Side-chain substitutions in an antibody Fv modelled against Rtt106

The binder covers a surface of the PH domain of Rtt106, a histone chaperone from Saccharomyces cerevisiae, where a strand and the arginine-bearing loop that follows it lie beside a helix. Binding has not been measured, and every structure and outcome here is a computed prediction.

Target sequence: INSFHLQCHRGTKEGTLYFLPDHIIFGFKKPILLFDASDIESITYSSITRLTFNASLVTKDGEKYEFSMIDQTEYAKIDDYVKRK

Starting Fv: VH: EVQLQESGAELMKPGASVKISCKATGYTSTDSKVEWIKQRPGHSLEWIGEIFLEGGTTYYNEKVKGKVTFTADASSNTAYMQLSSLTSEDSAVYYCARRIGMDYYWGQGTTLTVSS VL: DIELTQSPATLSVTPGDSVSLSCRASQSMKSVWHWYQQKSHESPRLLIKYNSARESGIPSRFSGSGSGTDFTLSINSVETEDFGVYFCQQWTYESSTFGGGTKLDIK

Co-folded model of the target and the binder:
């Protein structure tokens, strides 16, 4: 079970996105959002710059959550997580 | 399905200018960038620079300063690279590569031959 | 400017062998690395992007790893279709550089 975390933004909120075996959590000092991995329909990417990208998390009930300012060095870990699900 | 089509092969004289195009189909957002890569026969790949279609921001390899200009036409989903003051050193295959999200798509290359 | 040195320049192997292709940067910078295969008269084919992510459609026998200035493309159990030239590319926040290539002969 390999977990990791990365720094990102949600709107104006800075925080940490945690990728856990059965959950994804976004928060700063305390959890703000909790996602059950089984409830996630897709993670897609957009709004690229030279150093960062955005990830769009869509739940199976159609809700969309945008996380921004993700460092490109984090992409491979997210991709590996998504491909294993 | 995203596909890139580069303009056709060019035969040019020294001192001339040429404009190479790279059109994408199967994608309509400006949230992408186009990179340009040069490959002379028997040589490695050389990064020339890039243009972000949203906003038109460009970045150039310092070694090509003054030689190359990037532009784009968002309505036709086409990026352009203009090479000026051509010399035999400019003879090469030129590739465009478009990054959409975190995925890359490559054109087939445009062969430029500069001969006296 | 960062220079990338690829080694070996040429590698001849038998199908079924496992190989590692090396790419070394002249200085350490925060960066991401890509690996390409290029066959004669074709555009480059992206294999590994952002250090270790496989591009869609790339067999799992290809993998990328490394840190700092040293990066490696590994091919487990090479197949005859794997012949060609392999290029590494380093992307920093300012620019991109390609290595000189490694020619892989499958014999």
């Amino acid at each position: 079970i390999n977990s990791f975390h990365l720094q990102c933004h949600r709107g104006t909120k800075e925080g940490t996105l945690y990728f856990l075996p059965d959950h994804i959590i976004f928060g700063f000092k305390k959890p703000i959002l909790l996602f059950d991995a089984s409830d996630i329909e897709s993670i897609t990417y957009s709004s690229i710059t030279r150093l960062t990208f955005n990830a769009s998390l869509v739940t199976k009930d159609g809700e969309k959550y945008e996380f921004s300012m993700i460092d490109q060095t984090e992409y491979a870990k997210i991709d590996d997580y998504v491909k294993r699900k | 399905e995203v596909q890139l089509q580069e303009s056709g092969a060019e035969l040019m004289k020294p001192g001339a200018s040429v404009k190479i195009s790279c059109k994408a189909t199967g994608y309509t957002s400006t949230d992408s960038k186009v990179e340009w890569i040069k490959q002379r026969p028997g040589h490695s790949l050389e990064w020339i620079g890039e243009i972000f279609l949203e906003g038109g921001t460009t970045y150039y390899n310092e070694k090509v300063k003054g030689k190359v200009t990037f532009t784009a036409d968002a309505s036709s989903n086409t990026a352009y690279m203009q090479l000026s003051s051509l010399t035999s050193e400019d003879s090469a295959v030129y590739y465009c590569a478009r990054r959409i999200g975190m995925d890359y798509y490559w054109g087939q290359g445009t062969t430029l031959t500069v001969s006296s | 400017d960062i220079e990338l040195t690829q080694s070996p320049a040429t590698l001849s192997v038998t199908p079924g062998d496992s190989v590692s292709l090396s790419c070394r940067a002249s200085q350490s910078m925060k960066s991401v690395w890509h690996w390409y295969q290029q066959k004669s008269h074709e555009s480059p084919r992206l294999l590994i992007k952002y250090n270790s992510a496989r591009e869609s459609g790339i067999p799992s026998r290809f993998s990328g790893s490394g840190s700092g200035t040293d990066f490696t493309l590994s091919i487990n159990s090479v197949e005859t279709e794997d012949f060609g030239v392999y290029f590494c590319q380093q992307w920093t926040y300012e620019s991109s550089t390609f290595g000189g290539g490694t020619k892989l002969d499958i014999k």

The heavy chain (HC) and light chain (LC) are each numbered sequentially. The HC mainly covers the target strand from Tyr45 to Thr49, the LC covers the helix from Gln72 to Lys83, and both meet target Arg50. Each step is compared with the parent sequence, the best design so far.

Step 1 combines HC Gly101Leu with LC Glu94Gln and ranks lower. Leucine in CDR-H3 only grazes target Tyr45 and Ile48, much as glycine does, and glutamine in CDR-L3 keeps the backbone hydrogen bond to target Arg50. HC Phe52 loses contact with target Ile48, but neither substitution can be singled out.

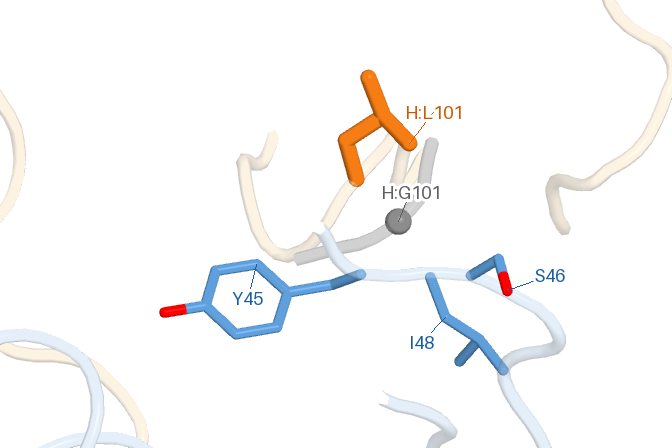
HC Gly101Leu near target Tyr45, Ser46 and Ile48, with the old side chain gray, the new one orange and target residues blue. Here and below, any dashes link polar atoms that lie close in one sampled model; the description keeps to bonds found in a majority of the models.

In step 2, HC Phe52Gln ranks worse. The CDR-H2 phenylalanine lies against target Ile48, Thr49 and Arg50, whereas glutamine makes no lasting contact. Neighboring interactions also go, including that of HC Tyr59 with target Arg50. A polar amide seems a poor replacement for the nonpolar ring.

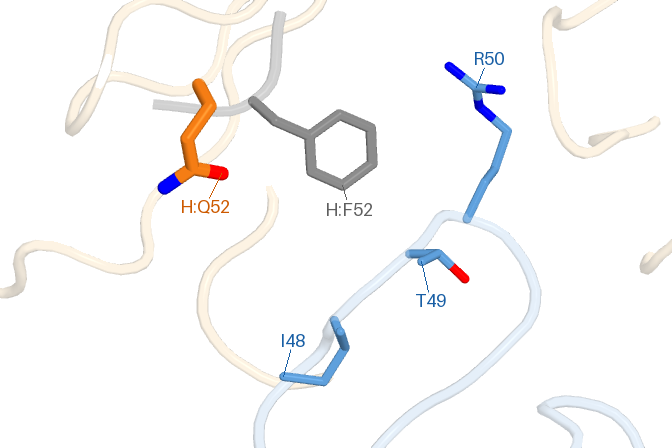
HC Phe52Gln beside target Ile48, Thr49 and Arg50.

Step 3, LC Arg54Glu, leaves the ranking essentially unchanged. This CDR-L2 position gives up its backbone hydrogen bond to target Lys83 and only brushes that residue, suggesting that the peripheral contact matters little. The parent sequence stays.

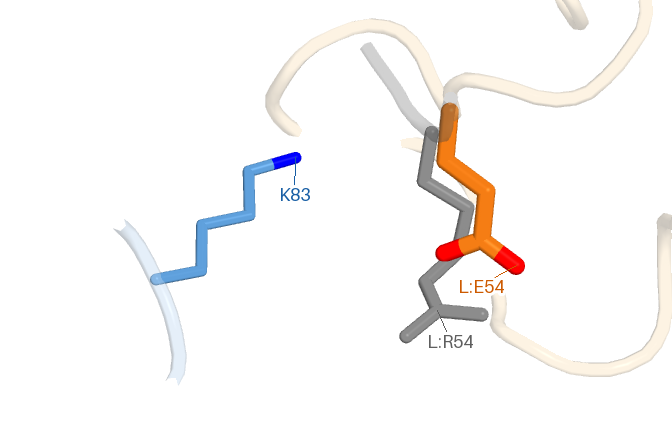
LC Arg54Glu near target Lys83.

HC Asp31Asn and LC Ser31Phe together rank lower in step 4. The CDR-H1 aspartate hydrogen-bonds to the backbone of target Ser47, while neutral asparagine, a weaker acceptor, does not. In CDR-L1, serine and phenylalanine both merely skim target Thr73. The lost bond is a plausible cause, though it is not isolated.

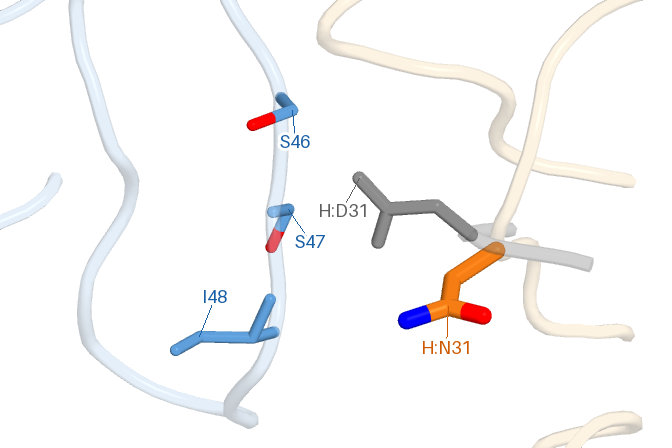
HC Asp31Asn beside target Ser46, Ser47 and Ile48.

With LC Tyr50Arg, step 5 ranks far worse. The CDR-L2 tyrosine rests against Gln72 and Tyr75 of the target helix, and with arginine the model cannot place the binder reliably. This patch probably suits a flat aromatic ring better than a flexible, charged chain.

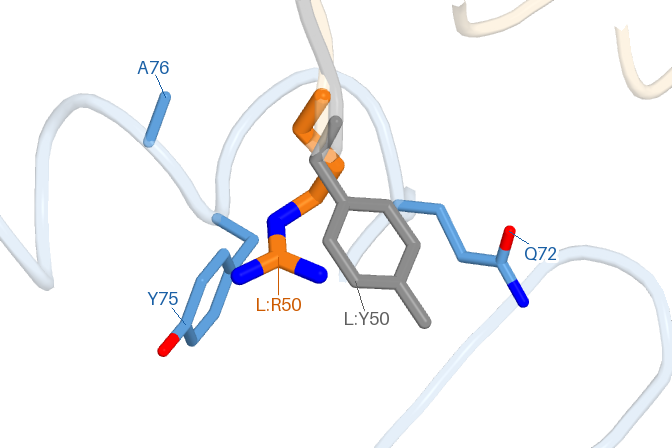
LC Tyr50Arg, laid onto the earlier design's pose, with target Gln72, Tyr75 and Ala76.

Step 6 pairs HC Ser32Thr with LC Ala53Ile and ranks much lower. The CDR-H1 serine hardly reaches target Ile48, while the CDR-L2 alanine nestles against target Tyr75, Ala76 and Asp79. The variant has no dependable binding orientation. Isoleucine may crowd the helix, although threonine could also contribute.

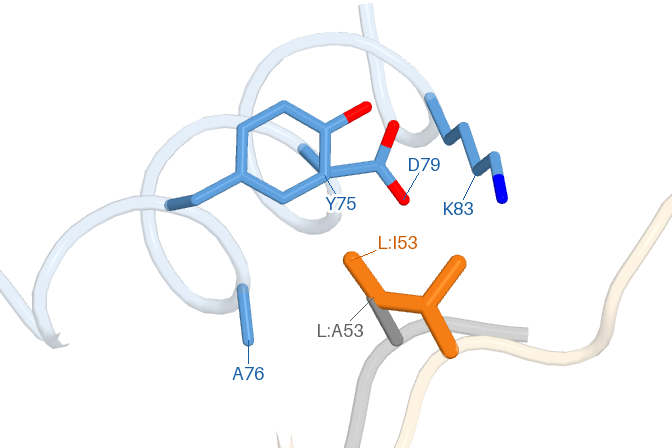
LC Ala53Ile beside target Tyr75, Ala76, Asp79 and Lys83.

LC Tyr50Arg returns with LC Glu94Arg in step 7, and the pair ranks far worse. The substitutions replace the ring on the target helix and a backbone partner of target Arg50, and the docking is again uncertain. Step 5 shows that Tyr50Arg is enough for such a fall.

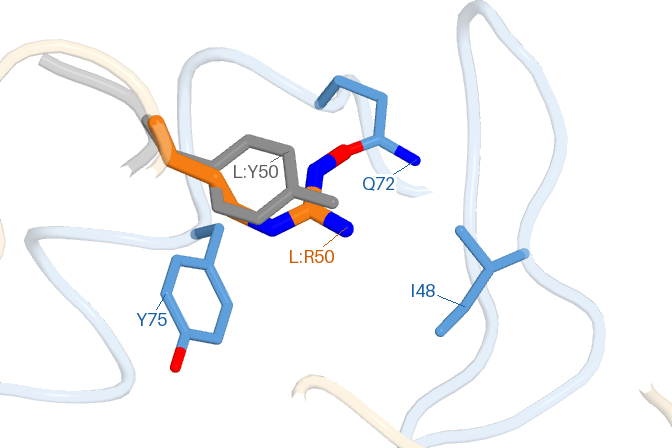
LC Tyr50Arg with target Ile48, Gln72 and Tyr75.

Step 8, HC Glu50Trp, ranks far lower. The CDR-H2 glutamate forms a salt bridge with target Arg50, and with tryptophan no convincing complex emerges. Removing the countercharge and adding bulk probably both work against the arginine's fit.

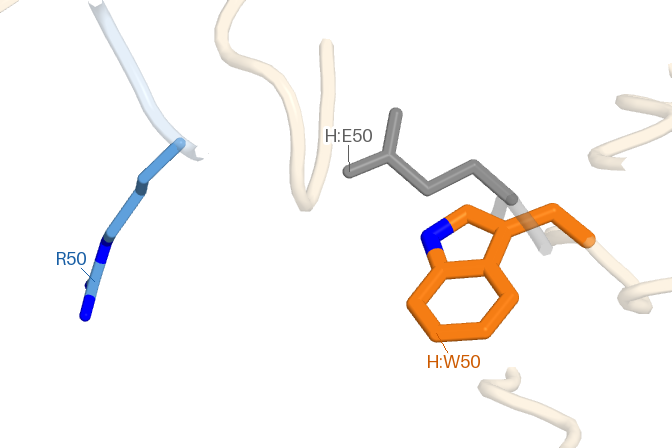
HC Glu50Trp beside target Arg50.

In step 9, HC Asp31Met with HC Phe52Asn ranks worse. The hydrogen bond to target Ser47 and the ring's contacts with target Ile48 through Arg50 disappear, and neither new side chain engages the target steadily. A new salt bridge from HC Glu35 to target Arg50 evidently does not compensate.

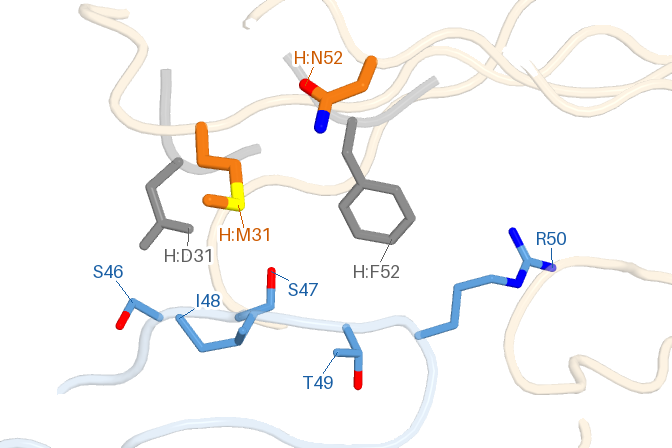
HC Phe52Asn and HC Asp31Met along target Ser46 through Arg50.

LC Val32His and LC Arg54Gln rank much worse in step 10. In the parent sequence, the CDR-L1 valine sits against target Gln72 and Thr73, and the arginine makes a backbone hydrogen bond with target Lys83. The variant's placement is unreliable. Since position 54 tolerates glutamate, the larger, more polar histidine is the likelier cause, though it is not tested alone.

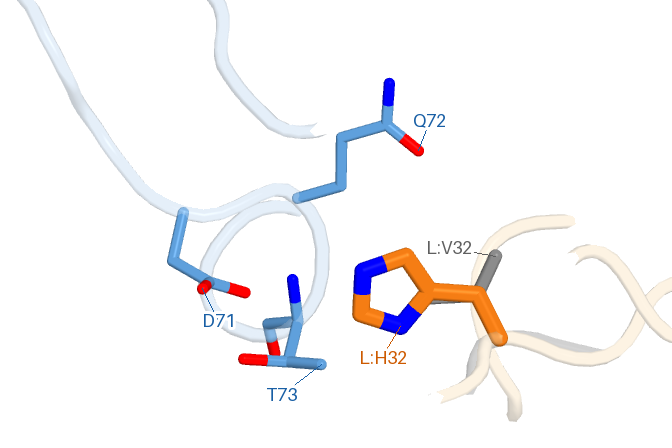
LC Val32His, laid onto the earlier design's pose, with target Asp71, Gln72 and Thr73.

Step 11 joins HC Met102Val to LC Trp91Glu and ranks far lower. The CDR-H3 methionine reaches an aromatic cluster of target Tyr45, Phe53 and Tyr75, and the CDR-L3 tryptophan hydrogen-bonds to the backbone of target Arg50. Without them the model finds no trustworthy arrangement. Valine may be too short and glutamate lacks the indole donor, so either could be responsible.

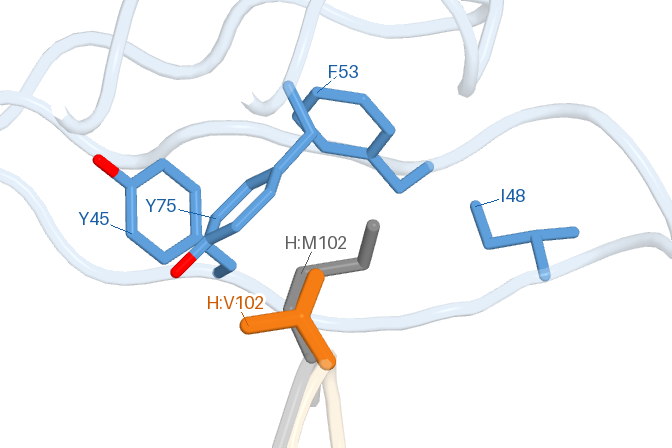
HC Met102Val among target Tyr45, Ile48, Phe53 and Tyr75.

For HC Phe52Leu with LC Ser95Gln, step 12, the ranking is about the same. Leucine keeps contact with target Arg50 but not Ile48 or Thr49. In CDR-L3, glutamine loses serine's faint contact with that arginine. The parent sequence is retained.

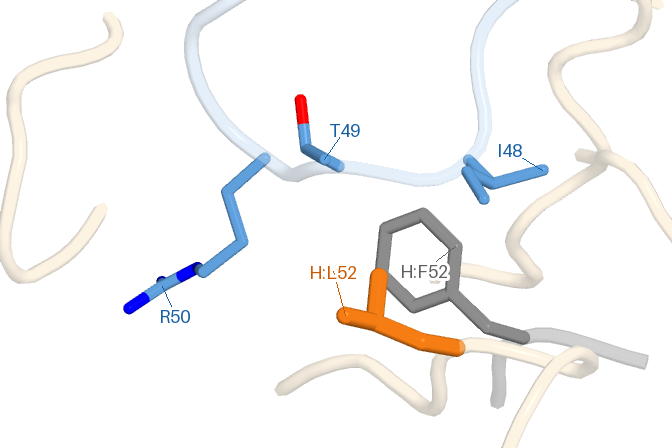
HC Phe52Leu, from the paired substitution, beside target Ile48, Thr49 and Arg50.

HC Phe52Leu alone, in step 13, also ranks level with the parent sequence and is not adopted. Leucine again leans on target Arg50, and HC Gly101 gains a backbone hydrogen bond to target Ser47. Compared with glutamine and asparagine, this suggests that position 52 needs nonpolar bulk, which need not be aromatic.

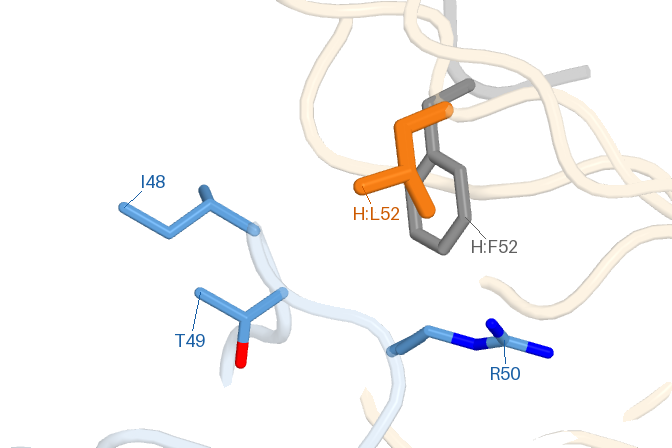
HC Phe52Leu on its own, near target Ile48, Thr49 and Arg50.

Step 14 makes HC Tyr59Val and HC Arg99Lys, and ranks lower. Valine in CDR-H2 scarcely reaches target Arg50, which tyrosine lies against. In CDR-H3, lysine trades arginine's contact with target Ile48 and hydrogen bond to the Thr49 backbone for a hydrogen bond to Ser47. HC Phe52 also leaves target Arg50, so reduced aromatic cover there may explain the decline.

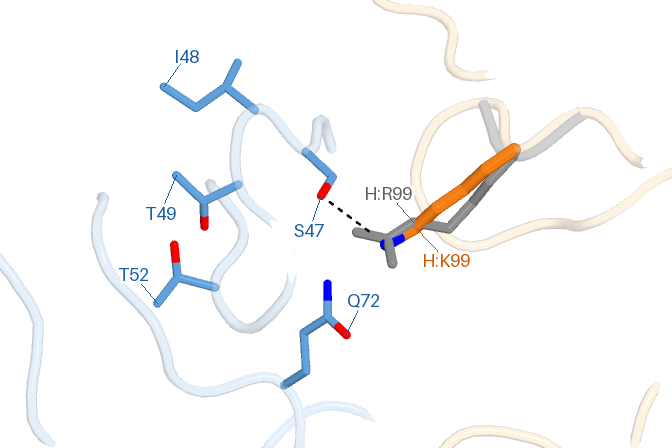
HC Arg99Lys with target Ser47, Ile48, Thr49, Thr52 and Gln72.

In step 15, LC Glu94Arg by itself ranks neither higher nor lower to any real degree. The backbone hydrogen bond to target Arg50 fades to a glancing contact. Tolerance of a charge reversal implies that this side chain contributes little, and the parent sequence stands.

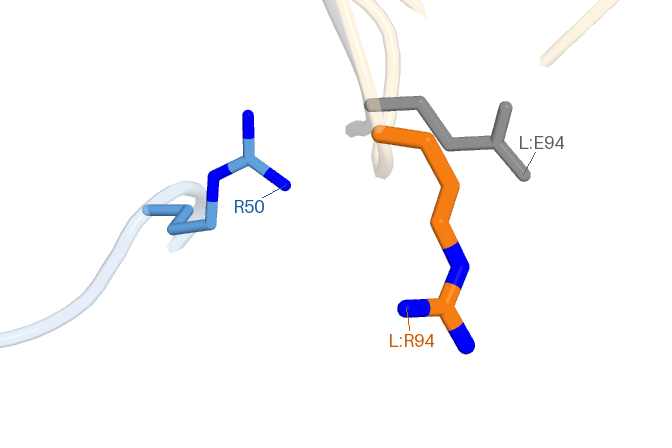
LC Glu94Arg near target Arg50.

Step 16, LC Tyr93Glu, ranks higher and becomes the parent sequence. Like tyrosine, this CDR-L3 glutamate makes a backbone hydrogen bond with target Arg50 and lies against Leu51. LC Thr92 and Ser95 gain backbone hydrogen bonds to the arginine, but these also appear in steps 3 and 14 without benefit, so they do not explain the gain alone. Added negative charge near the arginine may help, although no new salt bridge is seen.

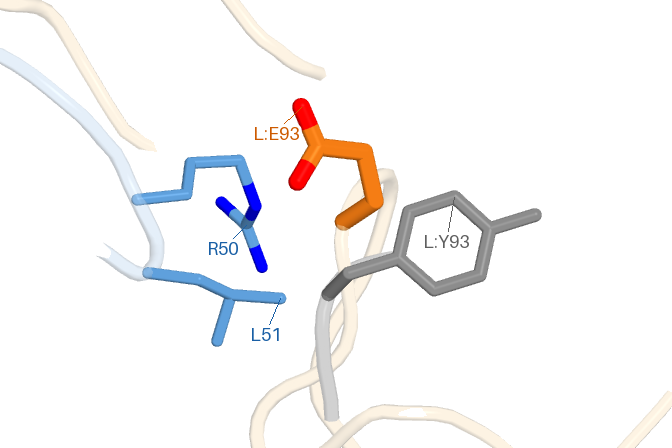
LC Tyr93Glu beside target Arg50 and Leu51.

HC Phe52Trp with HC Arg99Glu ranks better in step 17, and both are carried forward. Tryptophan keeps phenylalanine's contacts with target Ile48, Thr49 and Arg50 and extends to Ser47. Glutamate retains the hydrogen bond to target Ser47 that arginine makes in the current parent sequence, but loses the one to the Thr49 backbone. LC Trp91 regains its bond to the backbone of target Arg50. A broader nonpolar surface and less positive charge near that arginine are both plausible benefits, and they cannot be separated.

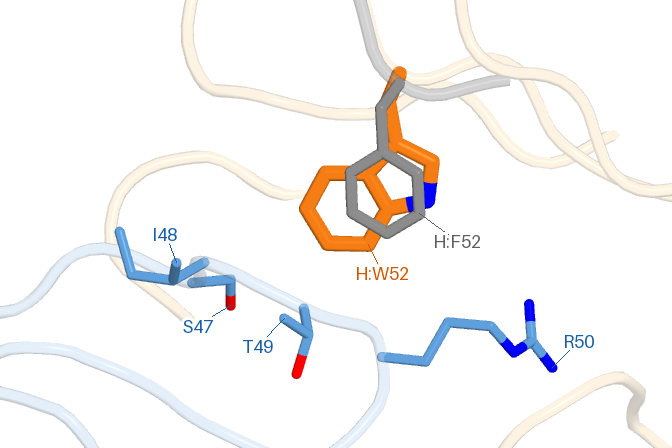
HC Phe52Trp along target Ser47, Ile48, Thr49 and Arg50.

The best design thus carries LC Tyr93Glu, HC Phe52Trp and HC Arg99Glu. It ranks far higher than the start, and its interface is predicted with confidence.

Final Fv: VH: EVQLQESGAELMKPGASVKISCKATGYTSTDSKVEWIKQRPGHSLEWIGEIWLEGGTTYYNEKVKGKVTFTADASSNTAYMQLSSLTSEDSAVYYCAREIGMDYYWGQGTTLTVSS VL: DIELTQSPATLSVTPGDSVSLSCRASQSMKSVWHWYQQKSHESPRLLIKYNSARESGIPSRFSGSGSGTDFTLSINSVETEDFGVYFCQQWTEESSTFGGGTKLDIK

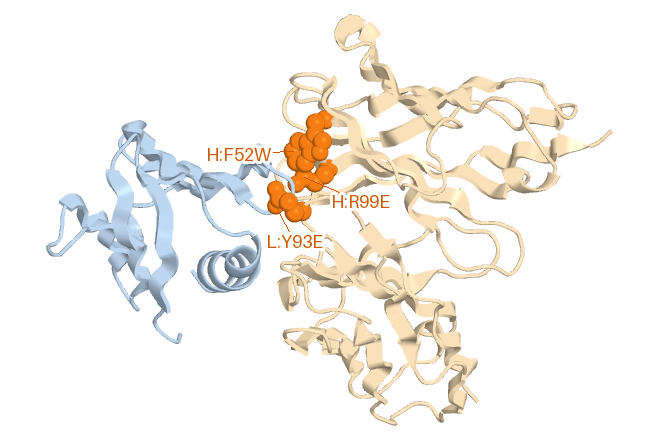
The whole final complex, with the target pale blue, the binder pale orange and side chains that differ from the start as orange spheres.

The predictions favor a binder that surrounds target Arg50 with a glutamate at HC 50, aromatic rings at HC 52, HC 59 and LC 91, and backbone hydrogen bonds from CDR-L3, where glutamate is preferred to tyrosine at LC 93. Along the target strand, the best design offers acidic hydrogen-bond partners at HC 31 and HC 99, and its long HC Met102 reaches the target's aromatic cluster. Against the helix, the predictions favor tyrosine at LC 50 and, less certainly, the compact Val32 and Ala53 of the same chain. LC 54 and LC 94 tolerate charge reversal. The changes to avoid are polar amides at HC 52, a bulky replacement for HC Glu50, arginine at LC 50 and, probably, larger side chains where the LC sits close to the helix.